Target, gibberellin-regulated protein 4 from Phtheirospermum japonicum (possibly one domain of it): MFYVFLLRIGCASECDRRCSDTQYKNNCLLFCNKCCNKCLCVPPGTYKQKECCPCYNNWKTKEGGPKCP

Starting design, an 81-residue minibinder: SLKKAVDKALAEDDADALDDDIKAKLRKKAENGDFASLKKVLDKLKKDAKKDKGKGNDAFIAYLDDVEKKFEKADKKVNNQ

Predicted starting complex, target first:
Amino acid sequence: MFYVFLLRIGCASECDRRCSDTQYKNNCLLFCNKCCNKCLCVPPGTYKQKECCPCYNNWKTKEGGPKCP
Amino acid sequence: SLKKAVDKALAEDDADALDDDIKAKLRKKAENGDFASLKKVLDKLKKDAKKDKGKGNDAFIAYLDDVEKKFEKADKKVNNQ
Repeated sequence: MFYVFLLRIGCASECDRRCSDTQYKNNCLLFCNKCCNKCLCVPPGTYKQKECCPCYNNWKTKEGGPKCP
Repeated sequence: SLKKAVDKALAEDDADALDDDIKAKLRKKAENGDFASLKKVLDKLKKDAKKDKGKGNDAFIAYLDDVEKKFEKADKKVNNQ
């Protein structure tokens, strides 16, 4: 069963940490969880270091800005 | 039309990034066909978010840029007819 892999990712918990240093926490959580659900990876810390998660790092909007915080 | 583009964007999950007051302002401006005023609402949100420097709000700013561009295209199509 693949459920064990989903539980190990813990997108909600990882995004809560990732978004802990912004005044825009709800917006950060919205996009972080969307990206984590697709990429199953959230960069370490609260800022930068997106290269640790290539899928997360490479997701851009149509205008070229980052989709993922 | 501008109204259709705004209604479509506000129905998407990403629109949860906008509070209810902002959604109401955008809908009202769209009903009046007033892209200039709608753009001012979005530009103020971007300006305020940019004051929170380096704190992971780049995705919110990018979302605002994206929807503003979509609304601009819808407005231009009507005006070019």

The site includes a target loop running from D21 to Y24, a helix presenting N27, L30, F31 and K34, and the tail from T61 to P69. The binder sets its helix 2 against the target helix, helix 4 and the following loop against the target loop, and helix 5 along the tail.

All structures and binding effects here are computed, not measured. Each variant is built on and compared with the baseline, the best design so far.

## Variant 1

G54->S scores about level with the starting design, which remains the baseline. Glycine and serine alike only graze target Y47 from the binder's loop, so the added hydroxyl seems to find no useful partner.

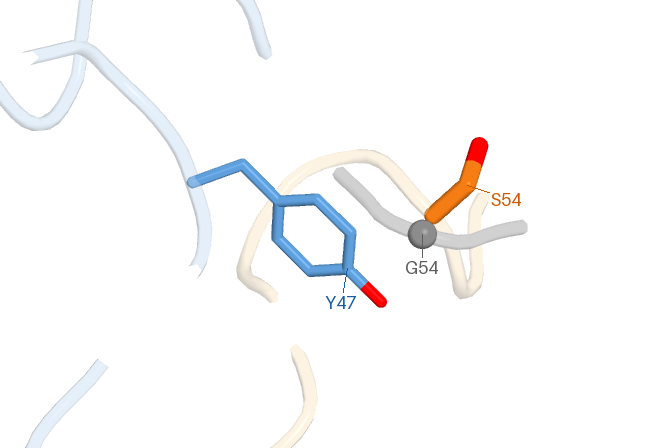
G54->S beside target Y47, with the old side chain gray, the new one orange and target residues blue. Throughout, dashed lines are the polar contacts of just the one model drawn; a bond that most other predictions lack is treated as absent in the text.

## Variant 2

With G56->P/F60->Y, the design is expected to be a stronger binder and becomes the baseline. Where the loop glycine only brushes target C28 and P69, proline nestles against them and against T22 and T46. In helix 5, tyrosine keeps phenylalanine's contacts with target Y24 and N27.

Binder N57 and D66 gain hydrogen bonds to target T22 and the E63 backbone, respectively, while binder D52 and K55 lose bonds to the target loop. Proline's added surface and rigidity may explain the gain, but neither substitution is tested alone.

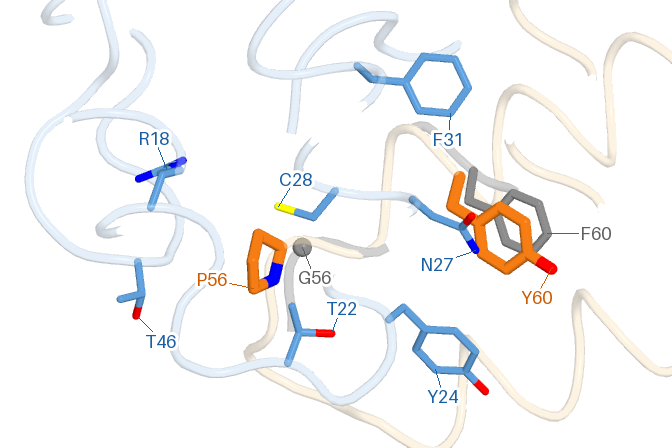
G56->P/F60->Y among target T22, Y24, N27, C28 and T46.

## Variant 3

A49->I/D52->E/Y63->Q scores above the baseline, and all three substitutions carry forward. Isoleucine in helix 4 still rests on target Y24, though alanine's backbone hydrogen bond is gone. Glutamate, longer than aspartate, turns a marginal loop contact into hydrogen bonds with target T22 and Q23 and packing against Q23 and Y24.

In helix 5, glutamine stays against target F31 and adds a hydrogen bond to target N27, which the backbone of binder A17 now bonds to as well. Better polar pairing probably helps, although the credit cannot be divided.

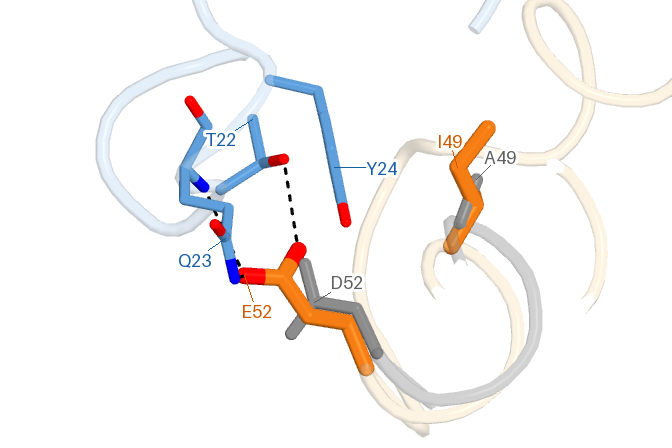
D52->E and A49->I with target T22, Q23 and Y24.

## Variant 4

D14->W/E52->N scores far below the baseline. Tryptophan in helix 2 still touches target F31 but cannot replace aspartate's salt bridges to target K34 and K67. The shorter asparagine gives up the hydrogen bonds to target T22 and Q23, and binder A17 loses much of its hold. Either substitution could be responsible.

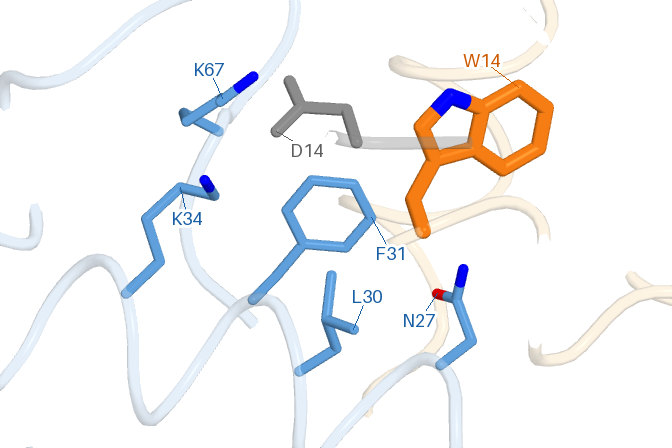
D14->W near target F31, K34 and K67.

## Variant 5

A17->G is expected to give a weaker binder. The backbone hydrogen bond to target N27 survives, but packing against target N27, L30 and F31 disappears with the methyl group, and binder D14 loses its salt bridge to target K34. Alanine appears to fill a small, mostly hydrophobic space that seats helix 2.

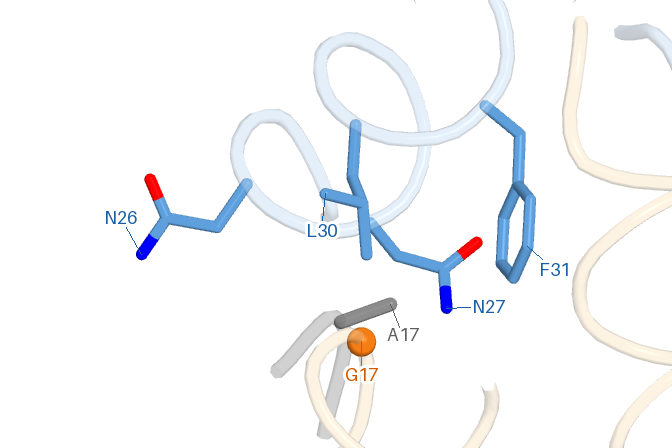
A17->G facing target N26, N27, L30 and F31.

## Variant 6

L45->K scores above the baseline and is kept. Leucine at this helix 4 position has no lasting contact with the target, and lysine only skims target Y24. The contacts do not explain the gain.

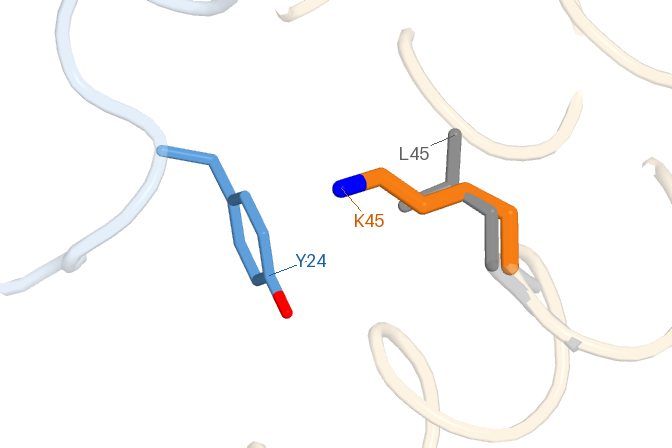
L45->K with target Y24.

## Variant 7

K28->T leaves predicted binding about the same and is not adopted. Neither side chain makes a persistent target contact from helix 3, consistent with a position outside the interface.

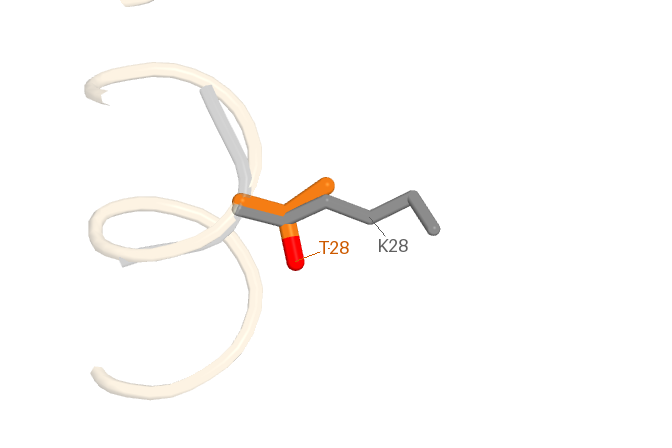
K28->T, with no target residue near enough to draw.

## Variant 8

With K70->D, the design scores below the baseline. Lysine in helix 5 has no stable target contact, whereas aspartate forms a salt bridge with target K62. That pairing looks favorable, so the contacts leave the decline unexplained.

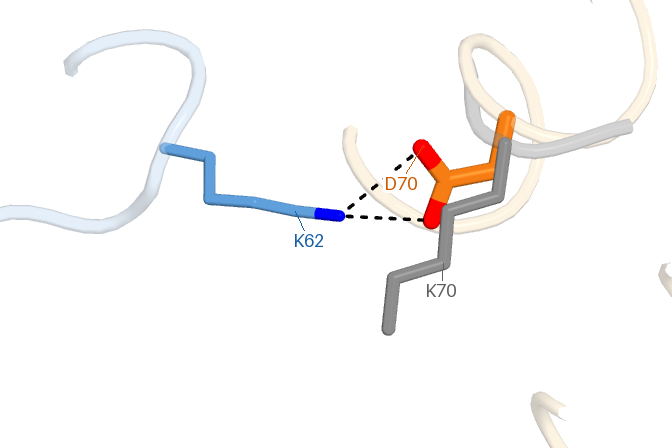
K70->D beside target K62.

## Variant 9

D16->I/E52->R is expected to make a much weaker binder. Position 16 in helix 2 loses its backbone hydrogen bond to target N26. Arginine still bonds to target Q23 but lacks glutamate's contacts with T22, Y24 and the Q23 backbone. Binder D14 also parts from target F31 and K34, suggesting a disturbance at both patches that new contacts with target Y24 and Y47 do not offset.

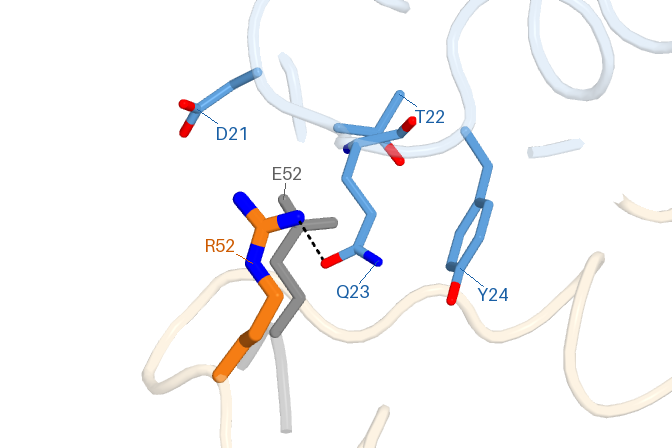
E52->R alongside target D21, T22, Q23 and Y24.

## Variant 10

A17->N/K69->Y scores well below the baseline. Asparagine retains alanine's packing but loses the backbone hydrogen bond to target N27, perhaps through crowding. Tyrosine still lies against target E63 but removes a positive charge, and binder D66 now sits close to that like-charged glutamate. The two effects cannot be separated.

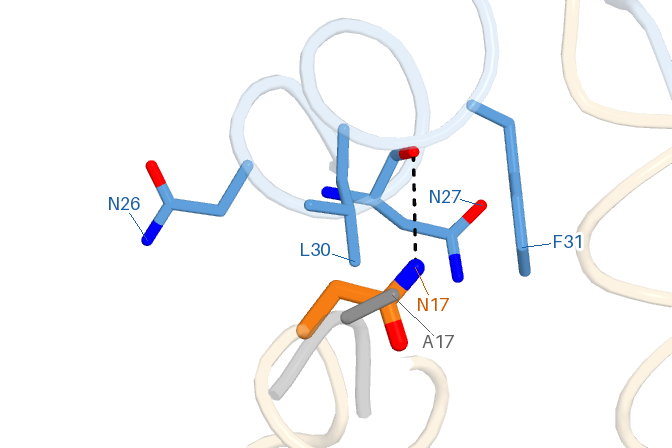
A17->N with target N26, N27, L30 and F31.

## Variant 11

For D48->S/Y60->Q, the prediction is a much weaker binder. Position 48 in helix 4 only grazes target Y24 either way. Glutamine still meets target Y24 and N27, but without a broad aromatic face, and binder D14 slips away from target F31 and K34. The missing ring is a plausible cause, though it is not isolated.

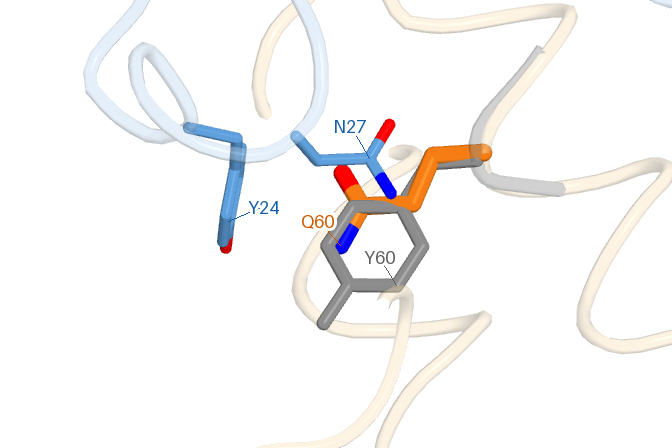
Y60->Q next to target Y24 and N27.

## Variant 12

I49->Q/Y60->T/D66->Q scores far below the baseline. It replaces hydrophobic and aromatic side chains that rest on target Y24, along with the aspartate that hydrogen-bonds to target T61 and the E63 backbone. The variant cannot be placed reliably on the target, so its new contacts are unknown.

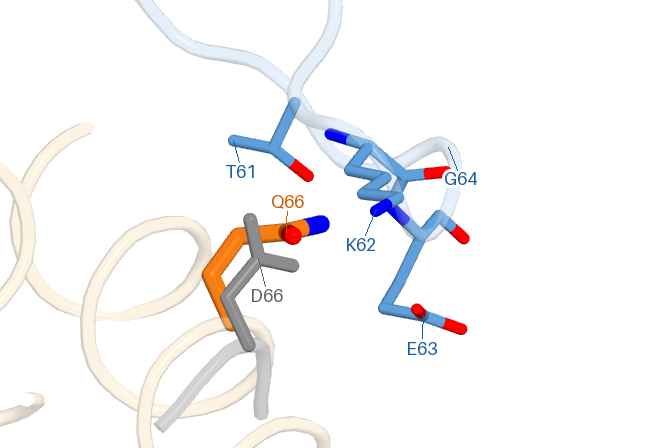
D66->Q laid onto the baseline's pose, near target T61, K62, E63 and G64.

## Variant 13

Q63->R alone is expected to yield a much weaker binder. Glutamine hydrogen-bonds to target N27 and leans on F31, while arginine holds no consistent contact. Binder D66 also loses its bond to the target E63 backbone. A long, charged side chain apparently suits this spot poorly compared with a neutral amide.

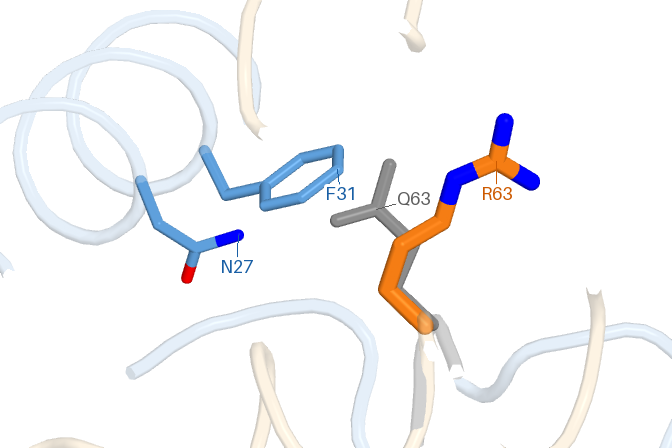
Q63->R with target N27 and F31.

## Variant 14

D16->F/A17->S scores a long way below the baseline. Phenylalanine trades the backbone hydrogen bond to target N26 for contact with L30. Serine bonds to target N27 but no longer packs against L30 or F31. A hydroxyl may be unwelcome on that hydrophobic surface, though either substitution could drive the drop.

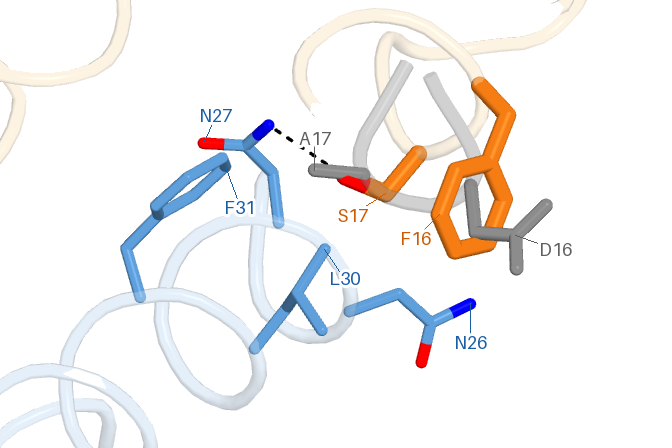
D16->F/A17->S opposite target N26, N27, L30 and F31.

## Variant 15

I49->V is expected to produce a weaker binder. Both side chains touch target Y24, but valine is a carbon smaller and probably covers less of the ring. The hydrogen bond from binder D66 to the target E63 backbone also lapses.

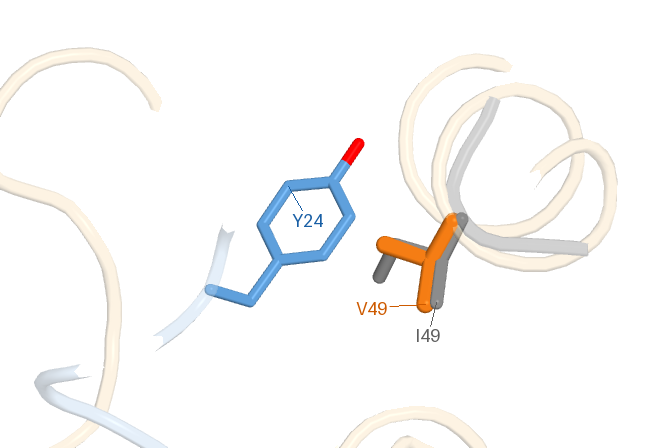
I49->V beside target Y24.

## Variant 16

D16->H/E52->Y/G54->I scores far below the baseline. The original residues bond to target N26, bond to T22 and Q23, and brush Y47, respectively. Added bulk in the binder's loop may disrupt the fit, but no dependable arrangement of the complex emerges to check this.

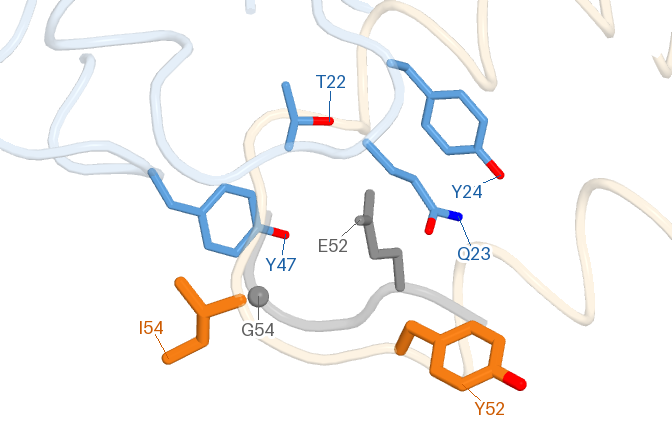
E52->Y and G54->I with target T22, Q23, Y24 and Y47.

## Variant 17

With N57->F/D66->I, a much weaker binder is expected. In the baseline, these loop and helix 5 residues hydrogen-bond to target T22, T61 and the E63 backbone. Nonpolar side chains cannot supply such bonds, which may explain the result, but the variant's placement is too uncertain to read contacts from.

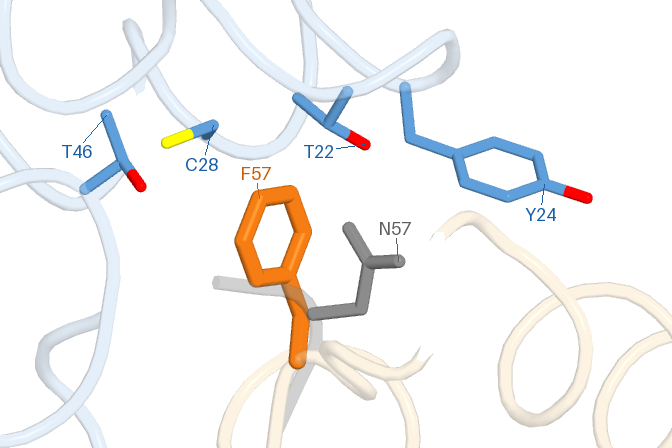
N57->F among target T22, Y24, C28 and T46.

## Variant 18

K69->R scores on a par with the baseline, so lysine stays. Arginine keeps the packing against target E63 and adds a salt bridge, but binder D66 also comes close to that glutamate. Attraction and repulsion may cancel.

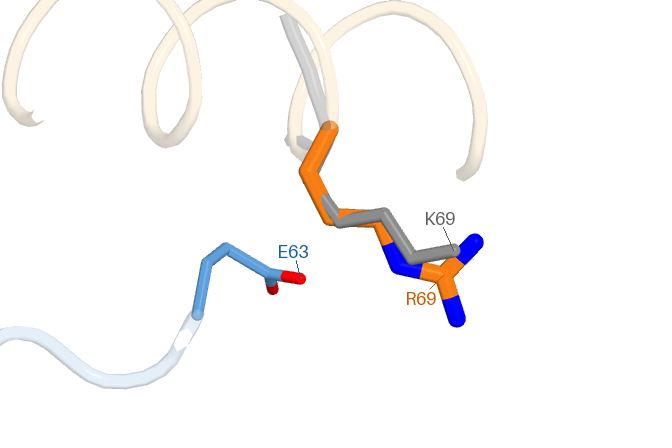
K69->R next to target E63.

## What the target wants

The best design is variant 6, carrying L45->K/A49->I/D52->E/G56->P/F60->Y/Y63->Q. It is expected to be a far stronger binder than the starting design, and its interface is predicted with confidence.

Final sequence: SLKKAVDKALAEDDADALDDDIKAKLRKKAENGDFASLKKVLDKKKKDIKKEKGKPNDAYIAQLDDVEKKFEKADKKVNNQ

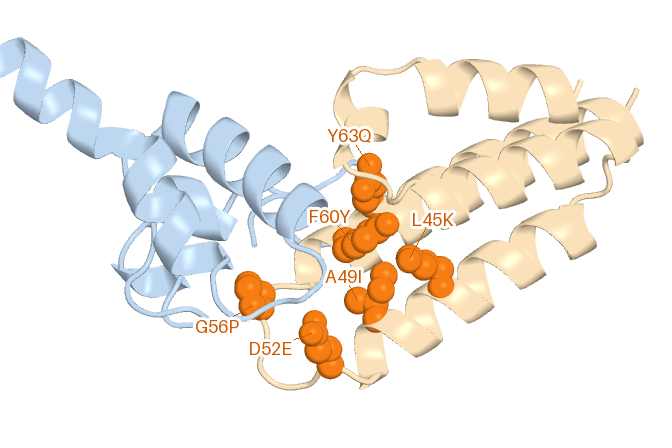
The final complex, with the target pale blue, the binder pale orange and side chains that differ from the start as orange spheres.

Against the target helix, the predictions favor small, nonpolar A17 and neutral, hydrogen-bonding Q63 on the binder. Near target Y24, they favor isoleucine over valine at binder position 49 and, for unclear reasons, lysine at 45. Single substitutions support each of these choices.

Evidence for the rest comes from combined substitutions. On the binder, it points to acidic D14 facing the target's lysines, aromatic Y60, proline at 56, and hydrogen-bonding E52, N57 and D66, with D16 best left in place.

The predictions disfavor glycine at binder position 17, arginine at 63, aspartate at 70, and combinations that swap polar anchors for bulky hydrophobic groups. New salt bridges to target K62 or E63 bring no predicted gain, so preserving the fit around target T22, Y24, N27 and F31 comes first.